# Binding the edge strand and helices of Mytilus SLIT2

A phenylalanine at the very end of the target chain marks this site, where an edge strand runs beside a leucine-rich helical patch. The target is SLIT2 from Mytilus, possibly a single domain of it, and its partner is a 63-residue minibinder.

Target sequence: MTSIDKSAFDNLPHLKELSLFDNPMKSFQGNIFAPLDELEVLHISHDLLSTYPSESWFDFLNITKVFSYGGPSNGSFAEIFSVMTNLKYLHGENQIHILRNGTFHAFDKTPLRYLKIKSKLMTIEKDTFSPLRLLFSLVIPNARFLKLSNTLPALHVF

Starting binder: MSDRDYTLEITRDPPRKALVVRIYLEDAVIIVRVYDDGAEDFYLERDGETERLDDVEQVDALL

Predicted starting complex, target first:
């Protein structure tokens, strides 16, 4: 069984940071993060996070930092981010080649200030960052595949 | 390896009413300022010296 038991974190109510980076888990068996009332920092596979039960998404209200790996398989970050109204920092180490309108739709109500996207980005389309109204800093460590002349139009609306 | 990646950093610059785009190369930094009014400035910093560049196409040619 590749799922974590729903009681796995019952005895860790003061945990502030959790990493599931190297965990082979494919899905959640219920709302396992419910006991983690003080959780602020999460390291997790993007696609695993996207499987969390939608009725329990408010378990993540205190999250301020996410380190997201892999995915998003459908080219957009998962809707669960829409409830993370304290999220200030996102480090994405993802498999995205094109940032487009809709990629960051889920962050429309988040106070995201710092974004780091480590992927082989080929294109950043106009209006990509429109949901990120508070964004202060964007870092693309692997930018060699971008052409700045093709990228500047997206930056004028940043 | 000759195709080593470079880092693109974009930050707000409220005093200049602009965004600052920094492109970190091995031994140089390209600085692009994108002003709120739509104007753009382009610079190359290398070996402690600053050179003005004409446009974004000149920047792309350096990348």
């Amino acid at each position: 069984m590749t799922s974590i038991d729903k009681s796995a974190f019952d005895n860790l109510p003061h945990l502030k940071e959790l990493s599931l980076f190297d965990n082979p888990m494919k899905s959640f068996q219920g709302n396992i993060f419910a006991p983690l009332d003080e959780l602020e920092v999460l390291h997790i596979s993007h696609d695993l996070l996207s499987t969390y039960p939608s009725e329990s998404w408010f378990d993540f209200l205190n999250i301020t930092k996410v380190f997201s790996y892999g995915g998003p398989s459908n080219g957009s970050f998962a809707e669960i981010f829409s409830v993370m109204t304290n999220l200030k920092y996102l480090h994405g180490e993802n498999q995205i080649h094109i940032l487009r309108n809709g990629t960051f739709h889920a962050f429309d109500k988040t106070p995201l200030r710092y974004l780091k996207i480590k992927s082989k980005l080929m294109t950043i389309e106009k209006d990509t960052f429109s949901p990120l109204r508070l964004l202060f800093s964007l870092v693309i460590p692997n930018a060699r595949f971008l052409k700045l002349s093709n990228t500047l139009p997206a930056l004028h609306v940043f | 390896m000759s195709d080593r990646d470079y880092t693109l950093e974009i930050t707000r610059d409220p005093p200049r009413k602009a965004l600052v785009v920094r492109i970190y190369l091995e031994d140089a930094v390209i600085i692009v300022r994108v002003y709120d009014d739509g104007a753009e400035d382009f610079y190359l910093e290398r070996d402690g010296e600053t050179e003005r560049l004409d446009d974004v196409e000149q920047v792309d040619a350096l990348l």

Every structure and outcome here is computed, and none comes from an assay.

The binder's first strand pairs with the target's backbone at Phe136, Leu138 and Ile140, while its sheet and helix cover target Leu148, Leu152, Leu155, His156 and Phe158. Residues numbered above 100 always belong to the target, and the rest to the binder. Each mutant is built from and compared with the working design, the best so far, which changes only where stated.

## The paired strand and its flanks

What happens on swapping aspartate 5 to glutamate, threonine 11 to aspartate, valine 32 to tyrosine and aspartate 60 to valine?

Prediction: Binding is reduced. Glu5 gains a salt bridge with Arg144, and Asp11 a hydrogen bond to Ser137. However, Val60 cannot reproduce the aspartate's hydrogen bonds to Leu148 and Ser149, and Glu40 loses its bond to His156. These losses may outweigh the gains.

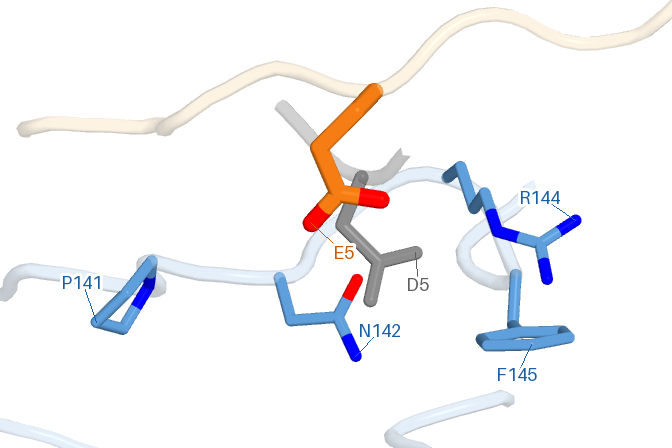
Aspartate 5 to glutamate near Asn142 and Arg144, with the old side chain gray, the new one orange and target residues blue. Throughout, dashed lines are the polar contacts of just the one model drawn; the text follows the consensus of the predictions, so the two can differ.

How does the binder respond to leucine 8 to arginine, arginine 12 to isoleucine, valine 34 to serine and glutamate 40 to serine?

Prediction: Binding falls sharply, and the mutant has no reliable placement on the target. Leu8 lay against Ile140, a greasy setting that probably suits a charge poorly, while Val34 and Glu40 both held His156.

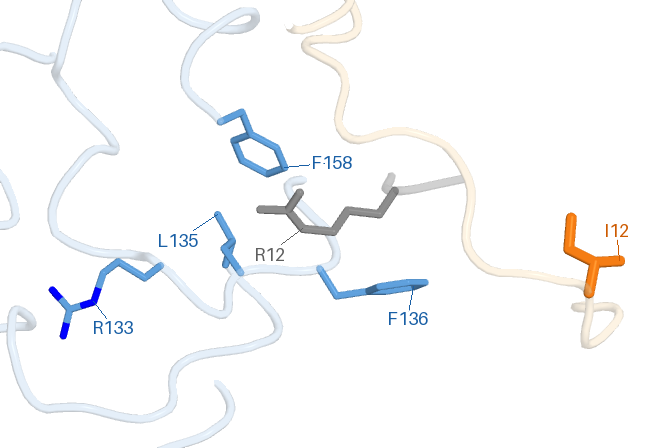
Arginine 12 to isoleucine near Phe136 and Phe158, overlaid on the working design's pose.

What follows from aspartate 5 to leucine, glutamate 9 to glutamine, arginine 12 to isoleucine and isoleucine 23 to leucine?

Prediction: Binding is greatly reduced, with the docking again uncertain. Isoleucine cannot supply Arg12's side-chain hydrogen bonds to the backbone of Leu135 and Phe158, but the accompanying swaps may also contribute.

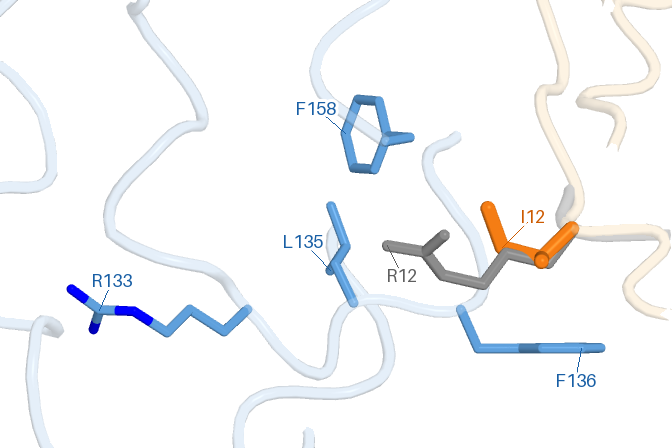
Arginine 12 to isoleucine beside Leu135, Phe136 and Phe158.

What about aspartate 3 to tryptophan, arginine 4 to aspartate, threonine 7 to lysine and isoleucine 10 to methionine?

Prediction: These swaps weaken binding. Met10 keeps Leu138 but no longer touches Leu155 or Phe158, suggesting a poorer fit between strand and helix. Tyr6 also loses hydrogen bonds to the target's loop.

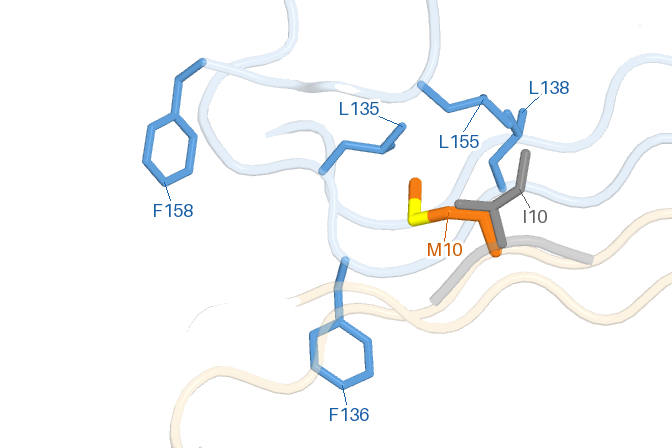
Isoleucine 10 to methionine among Leu138, Leu155 and Phe158.

## The target's loop and neighboring leucines

Where do arginine 4 to serine, tyrosine 6 to leucine, isoleucine 10 to alanine and glutamate 40 to arginine lead?

Prediction: Binding is essentially unchanged. Leu6 gives up the hydroxyl's hydrogen bonds but retains backbone pairing with Ala143. Ala10 keeps its pairing and touches Phe158, while Arg40 trades His156 for Leu152. New contacts from Ser4 to Arg144 and Ile23 to Leu148 may compensate.

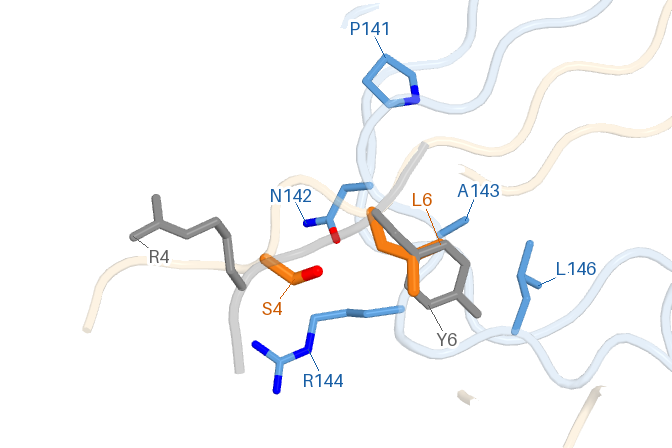
Tyrosine 6 to leucine and arginine 4 to serine near Ala143 and Arg144.

What comes of aspartate 3 to glutamate, leucine 8 to glutamine, phenylalanine 42 to glutamine and aspartate 60 to lysine?

Prediction: Binding drops steeply, and no dependable complex emerges. Asp60 accepted hydrogen bonds at the start of the target helix, as acidic residues often do. Lysine cannot, and may repel Lys147. Gln8 also brings polarity to the surface that met Ile140.

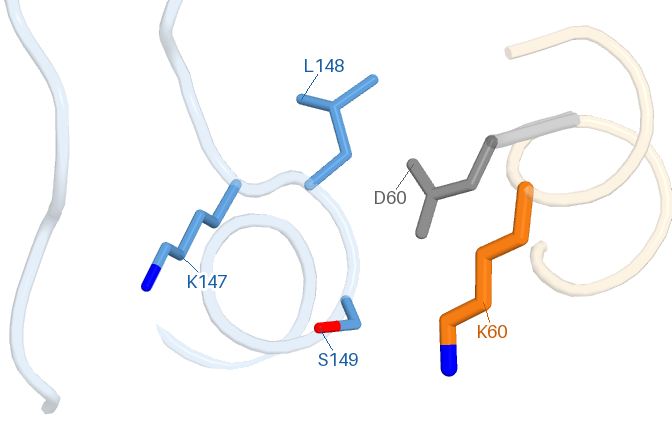
Aspartate 60 to lysine beside Lys147, Leu148 and Ser149.

How does the mutant with tyrosine 6 to tryptophan, threonine 7 to tryptophan, isoleucine 10 to phenylalanine and leucine 19 to tryptophan fare?

Prediction: Binding is much weaker and the pose unresolved. Ile10 and Leu19 both rested on Leu155 and Phe158, so enlarging them together plausibly overcrowds that space.

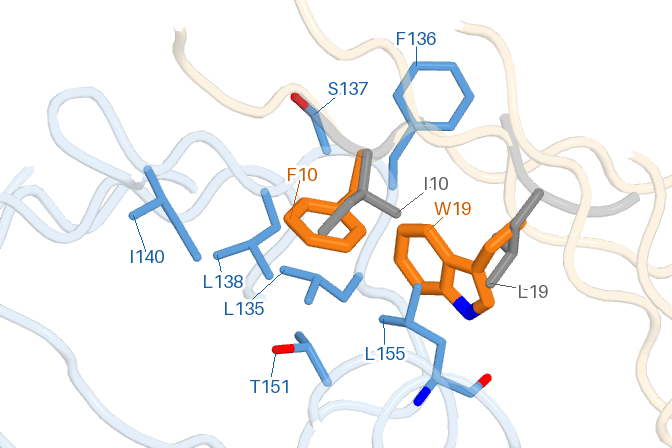
Isoleucine 10 to phenylalanine and leucine 19 to tryptophan near Leu138 and Leu155.

What is the effect of tyrosine 6 to lysine, leucine 8 to phenylalanine, arginine 12 to glutamine and aspartate 60 to glutamate?

Prediction: Binding stays about level. Phe8 reaches beyond Ile140 to Ala143, Leu146 and Leu148, Lys6 bonds to the loop backbone, and Glu60 preserves the acidic cap on the helix. Gln12 still bonds to Leu135 but releases Phe158, perhaps offsetting the extra packing.

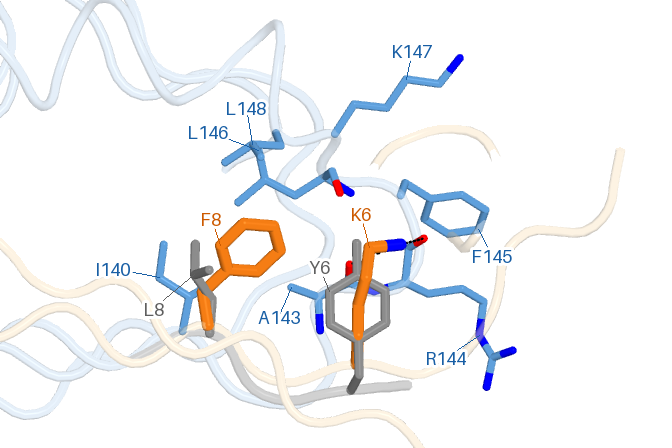
Tyrosine 6 to lysine and leucine 8 to phenylalanine near Ile140, Ala143 and Leu146.

What results from arginine 4 to valine, aspartate 5 to phenylalanine, isoleucine 10 to threonine and glutamate 40 to aspartate?

Prediction: Binding is severely reduced, leaving the binder's position in doubt. Phe5 removes an acid beside Arg144, and Thr10 puts a hydroxyl among Leu138, Leu155 and Phe158. Either could be costly.

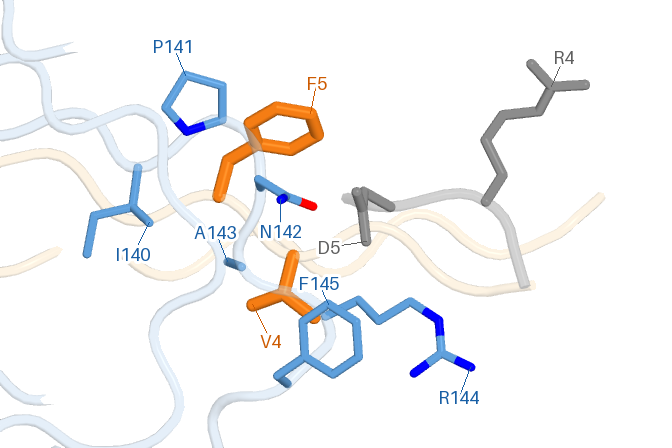
Aspartate 5 to phenylalanine and arginine 4 to valine near Asn142 and Arg144, overlaid on the working design's pose.

## The strand's ends and the histidine

How do aspartate 5 to glutamine, threonine 7 to valine, arginine 12 to asparagine and glutamate 40 to lysine affect the complex?

Prediction: They weaken binding greatly. Gln5 leaves Arg144, the short Asn12 loses Leu135 and Phe158, and Lys40 abandons His156 for Leu152. Loosening several edges at once may explain the drop.

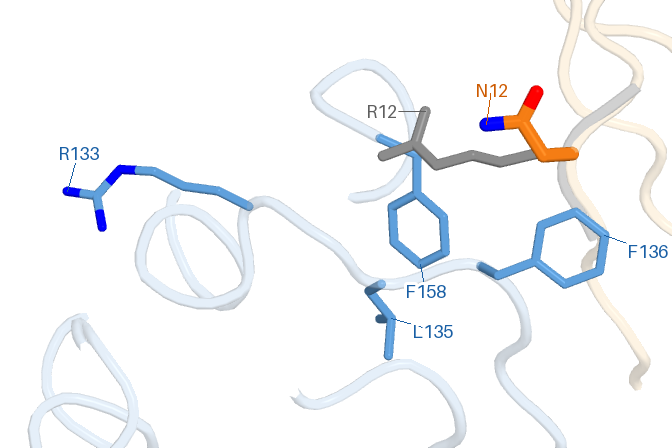
Arginine 12 to asparagine near Leu135, Phe136 and Phe158.

What happens with tyrosine 6 to phenylalanine, leucine 19 to asparagine, valine 32 to isoleucine and glutamate 40 to isoleucine?

Prediction: Binding is about the same. Phe6 packs as tyrosine did, and Asn19 replaces packing on Leu155 with a hydrogen bond to its backbone. Ile40 loses His156 and Arg12 its side-chain bonds, so neither interaction appears indispensable.

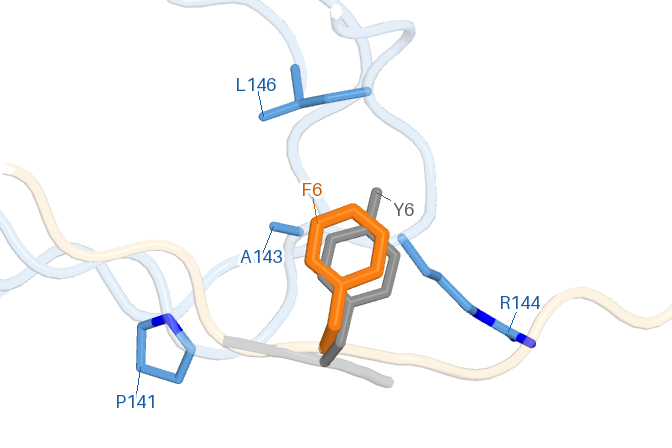
Tyrosine 6 to phenylalanine beside Ala143 and Arg144.

And with arginine 4 to leucine, tyrosine 6 to glutamate, valine 34 to leucine and glutamate 40 to lysine?

Prediction: Binding is reduced. Leu34 reaches Leu152 and Leu155, but neither it nor Lys40 holds His156. Glu6 also stops packing on Ala143, and Asp5 on Arg144, so the cost may be shared between helix and loop.

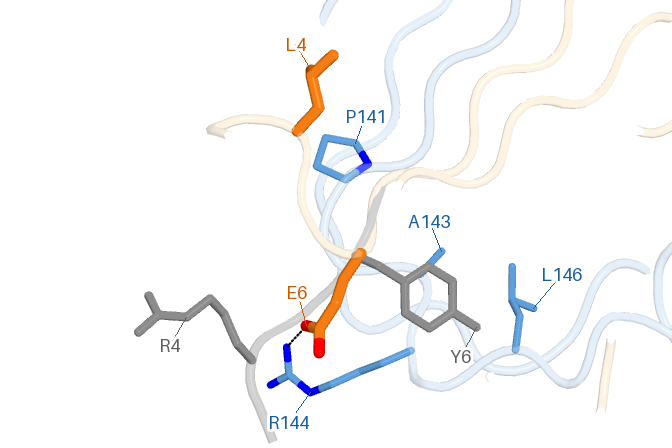
Tyrosine 6 to glutamate and arginine 4 to leucine near Ala143 and Arg144.

What do aspartate 5 to glutamate, tyrosine 6 to phenylalanine, isoleucine 10 to valine and valine 34 to leucine do together?

Prediction: They strengthen binding, and this mutant becomes the working design. Leu34 spans Leu152, Leu155 and His156, while the smaller Val10 keeps all of isoleucine's partners. Glu5 stays against Arg144 and Phe6 against Ala143. Fuller coverage of the helical patch is a plausible cause, although Leu34 also appeared in the preceding, weaker mutant.

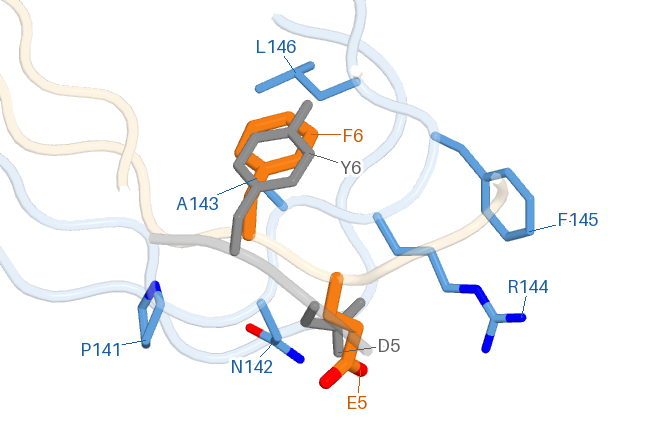
Tyrosine 6 to phenylalanine and aspartate 5 to glutamate near Ala143 and Arg144.

## The helical patch and terminal phenylalanine

What follows from glutamate 9 to threonine, valine 56 to isoleucine, valine 59 to leucine and aspartate 60 to arginine?

Prediction: Binding declines sharply. Arg60 still bonds to Ser149 but no longer caps the helix backbone, and Ile56 retains only Leu152. A positive charge near Lys147 and larger neighbors probably spoil the fit between the helices.

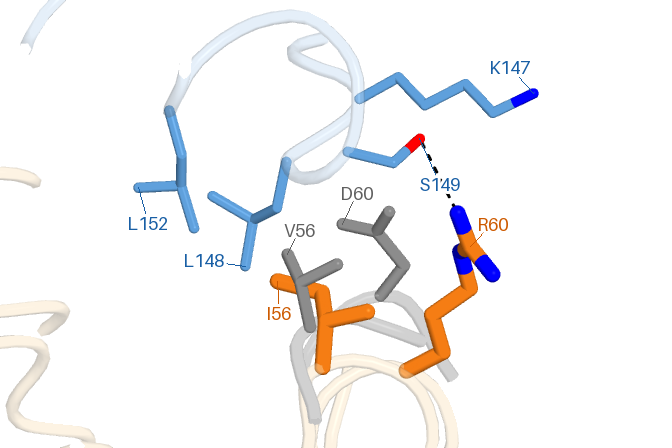
Aspartate 60 to arginine and valine 56 to isoleucine near Lys147, Ser149 and Leu152.

How does the binder take threonine 7 to asparagine, valine 10 to tyrosine, arginine 12 to tyrosine and leucine 63 to aspartate?

Prediction: Binding is far weaker, with no trustworthy docking. Val10 sat among Leu138, Leu155 and Phe158, where a ring may be too large, as with the earlier phenylalanine. Neither mutant isolates that position.

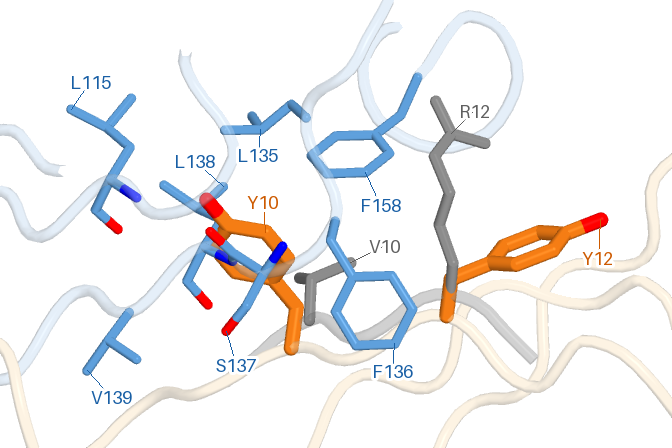
Valine 10 to tyrosine and arginine 12 to tyrosine near Phe136, Leu138 and Phe158, overlaid on the working design's pose.

What about threonine 7 to phenylalanine, glutamate 9 to methionine, arginine 12 to leucine and leucine 34 to isoleucine?

Prediction: Binding is heavily reduced. Phe7 loses threonine's hydrogen bond to Pro141, Leu12 loses arginine's side-chain bonds, and Val10 parts from Phe158. Ile34 keeps leucine's partners and most packing survives, so the contacts only partly explain so large a loss.

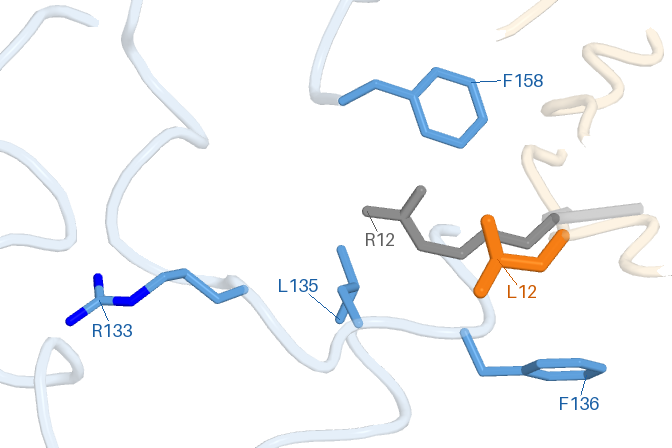
Arginine 12 to leucine beside Phe136 and Phe158.

Where do arginine 12 to lysine, valine 21 to arginine, alanine 39 to tyrosine and glutamate 40 to aspartate leave the design?

Prediction: Binding weakens greatly, and the pose is uncertain. Lys12 and Asp40 conserve charge but shorten the reach toward Phe158 and His156. Arg21 may be more disruptive, placing a long, charged side chain next to Leu155.

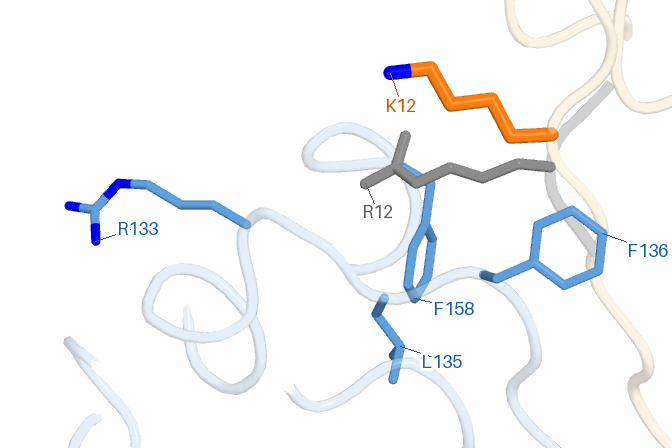
Arginine 12 to lysine near Leu135, Phe136 and Phe158.

What comes of threonine 11 to isoleucine, leucine 19 to asparagine, valine 32 to isoleucine and phenylalanine 42 to tyrosine?

Prediction: Binding is improved, and these swaps join the working design. Ile11 offers Phe136 a greasier surface, Asn19 bonds to the Leu155 backbone, and Leu8 and Leu63 gain packing on Leu155 and Leu148. Arg12 lets go of Leu135 and Phe158, while Tyr42 makes no lasting contact. Asn19 and Ile32 appeared earlier in a neutral mutant, so the benefit may depend on the combination.

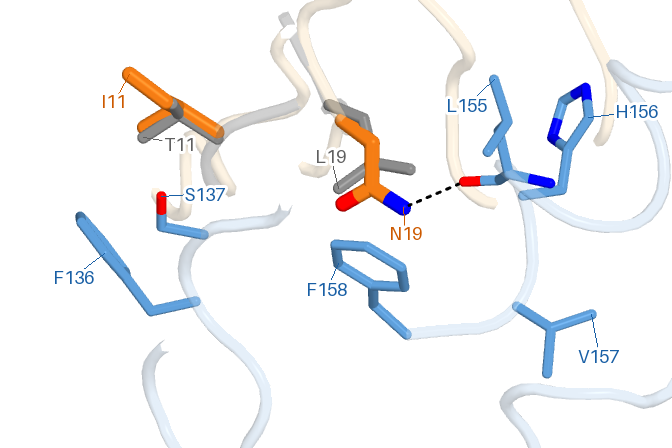
Leucine 19 to asparagine and threonine 11 to isoleucine near Phe136, Leu155 and Phe158.

## What this target wants from a binder

That last mutant is the best overall, with a confidently modelled interface and much stronger predicted binding than the start. It carries Glu5, Phe6, Val10, Ile11, Asn19, Ile32, Leu34 and Tyr42.

Final binder: MSDREFTLEVIRDPPRKANVVRIYLEDAVIIIRLYDDGAEDYYLERDGETERLDDVEQVDALL

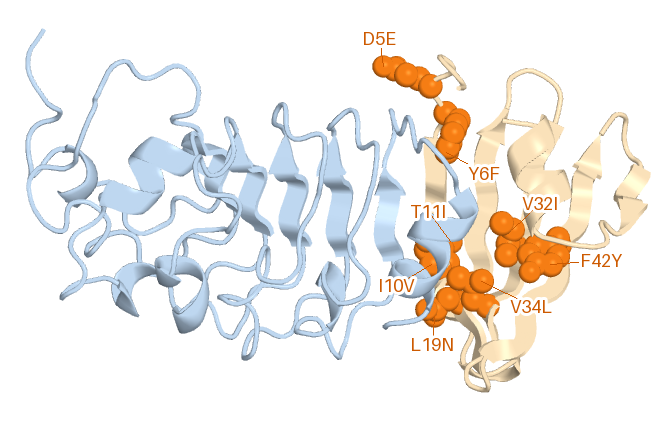
The final complex, with the target pale blue, the binder pale orange and side chains that differ from the start as orange spheres.

Because swaps always came in groups, individual preferences are inferences. The predictions favor backbone pairing from binder positions 6, 8, 10 and 12 to target Ala143, Ile140, Leu138 and Phe136. Position 8 suits leucine or phenylalanine, position 10 a compact nonpolar residue, and position 34 a leucine spanning Leu152, Leu155 and His156. Position 6 is more forgiving.

Around this core, they favor an acid at position 60 capping the helix at Leu148 and Ser149, and glutamate at 5, which finally forms salt bridges with Lys120 and Arg144. Asn19 and Glu40 supply useful but apparently optional hydrogen bonds to Leu155 and His156. Arginine is the safest choice at 12, although its side-chain bonds can be spared and glutamine is tolerated.

The predictions argue against polar residues at 8, rings or threonine at 10, a charge at 21, and a basic or greasy replacement for the acid at 60.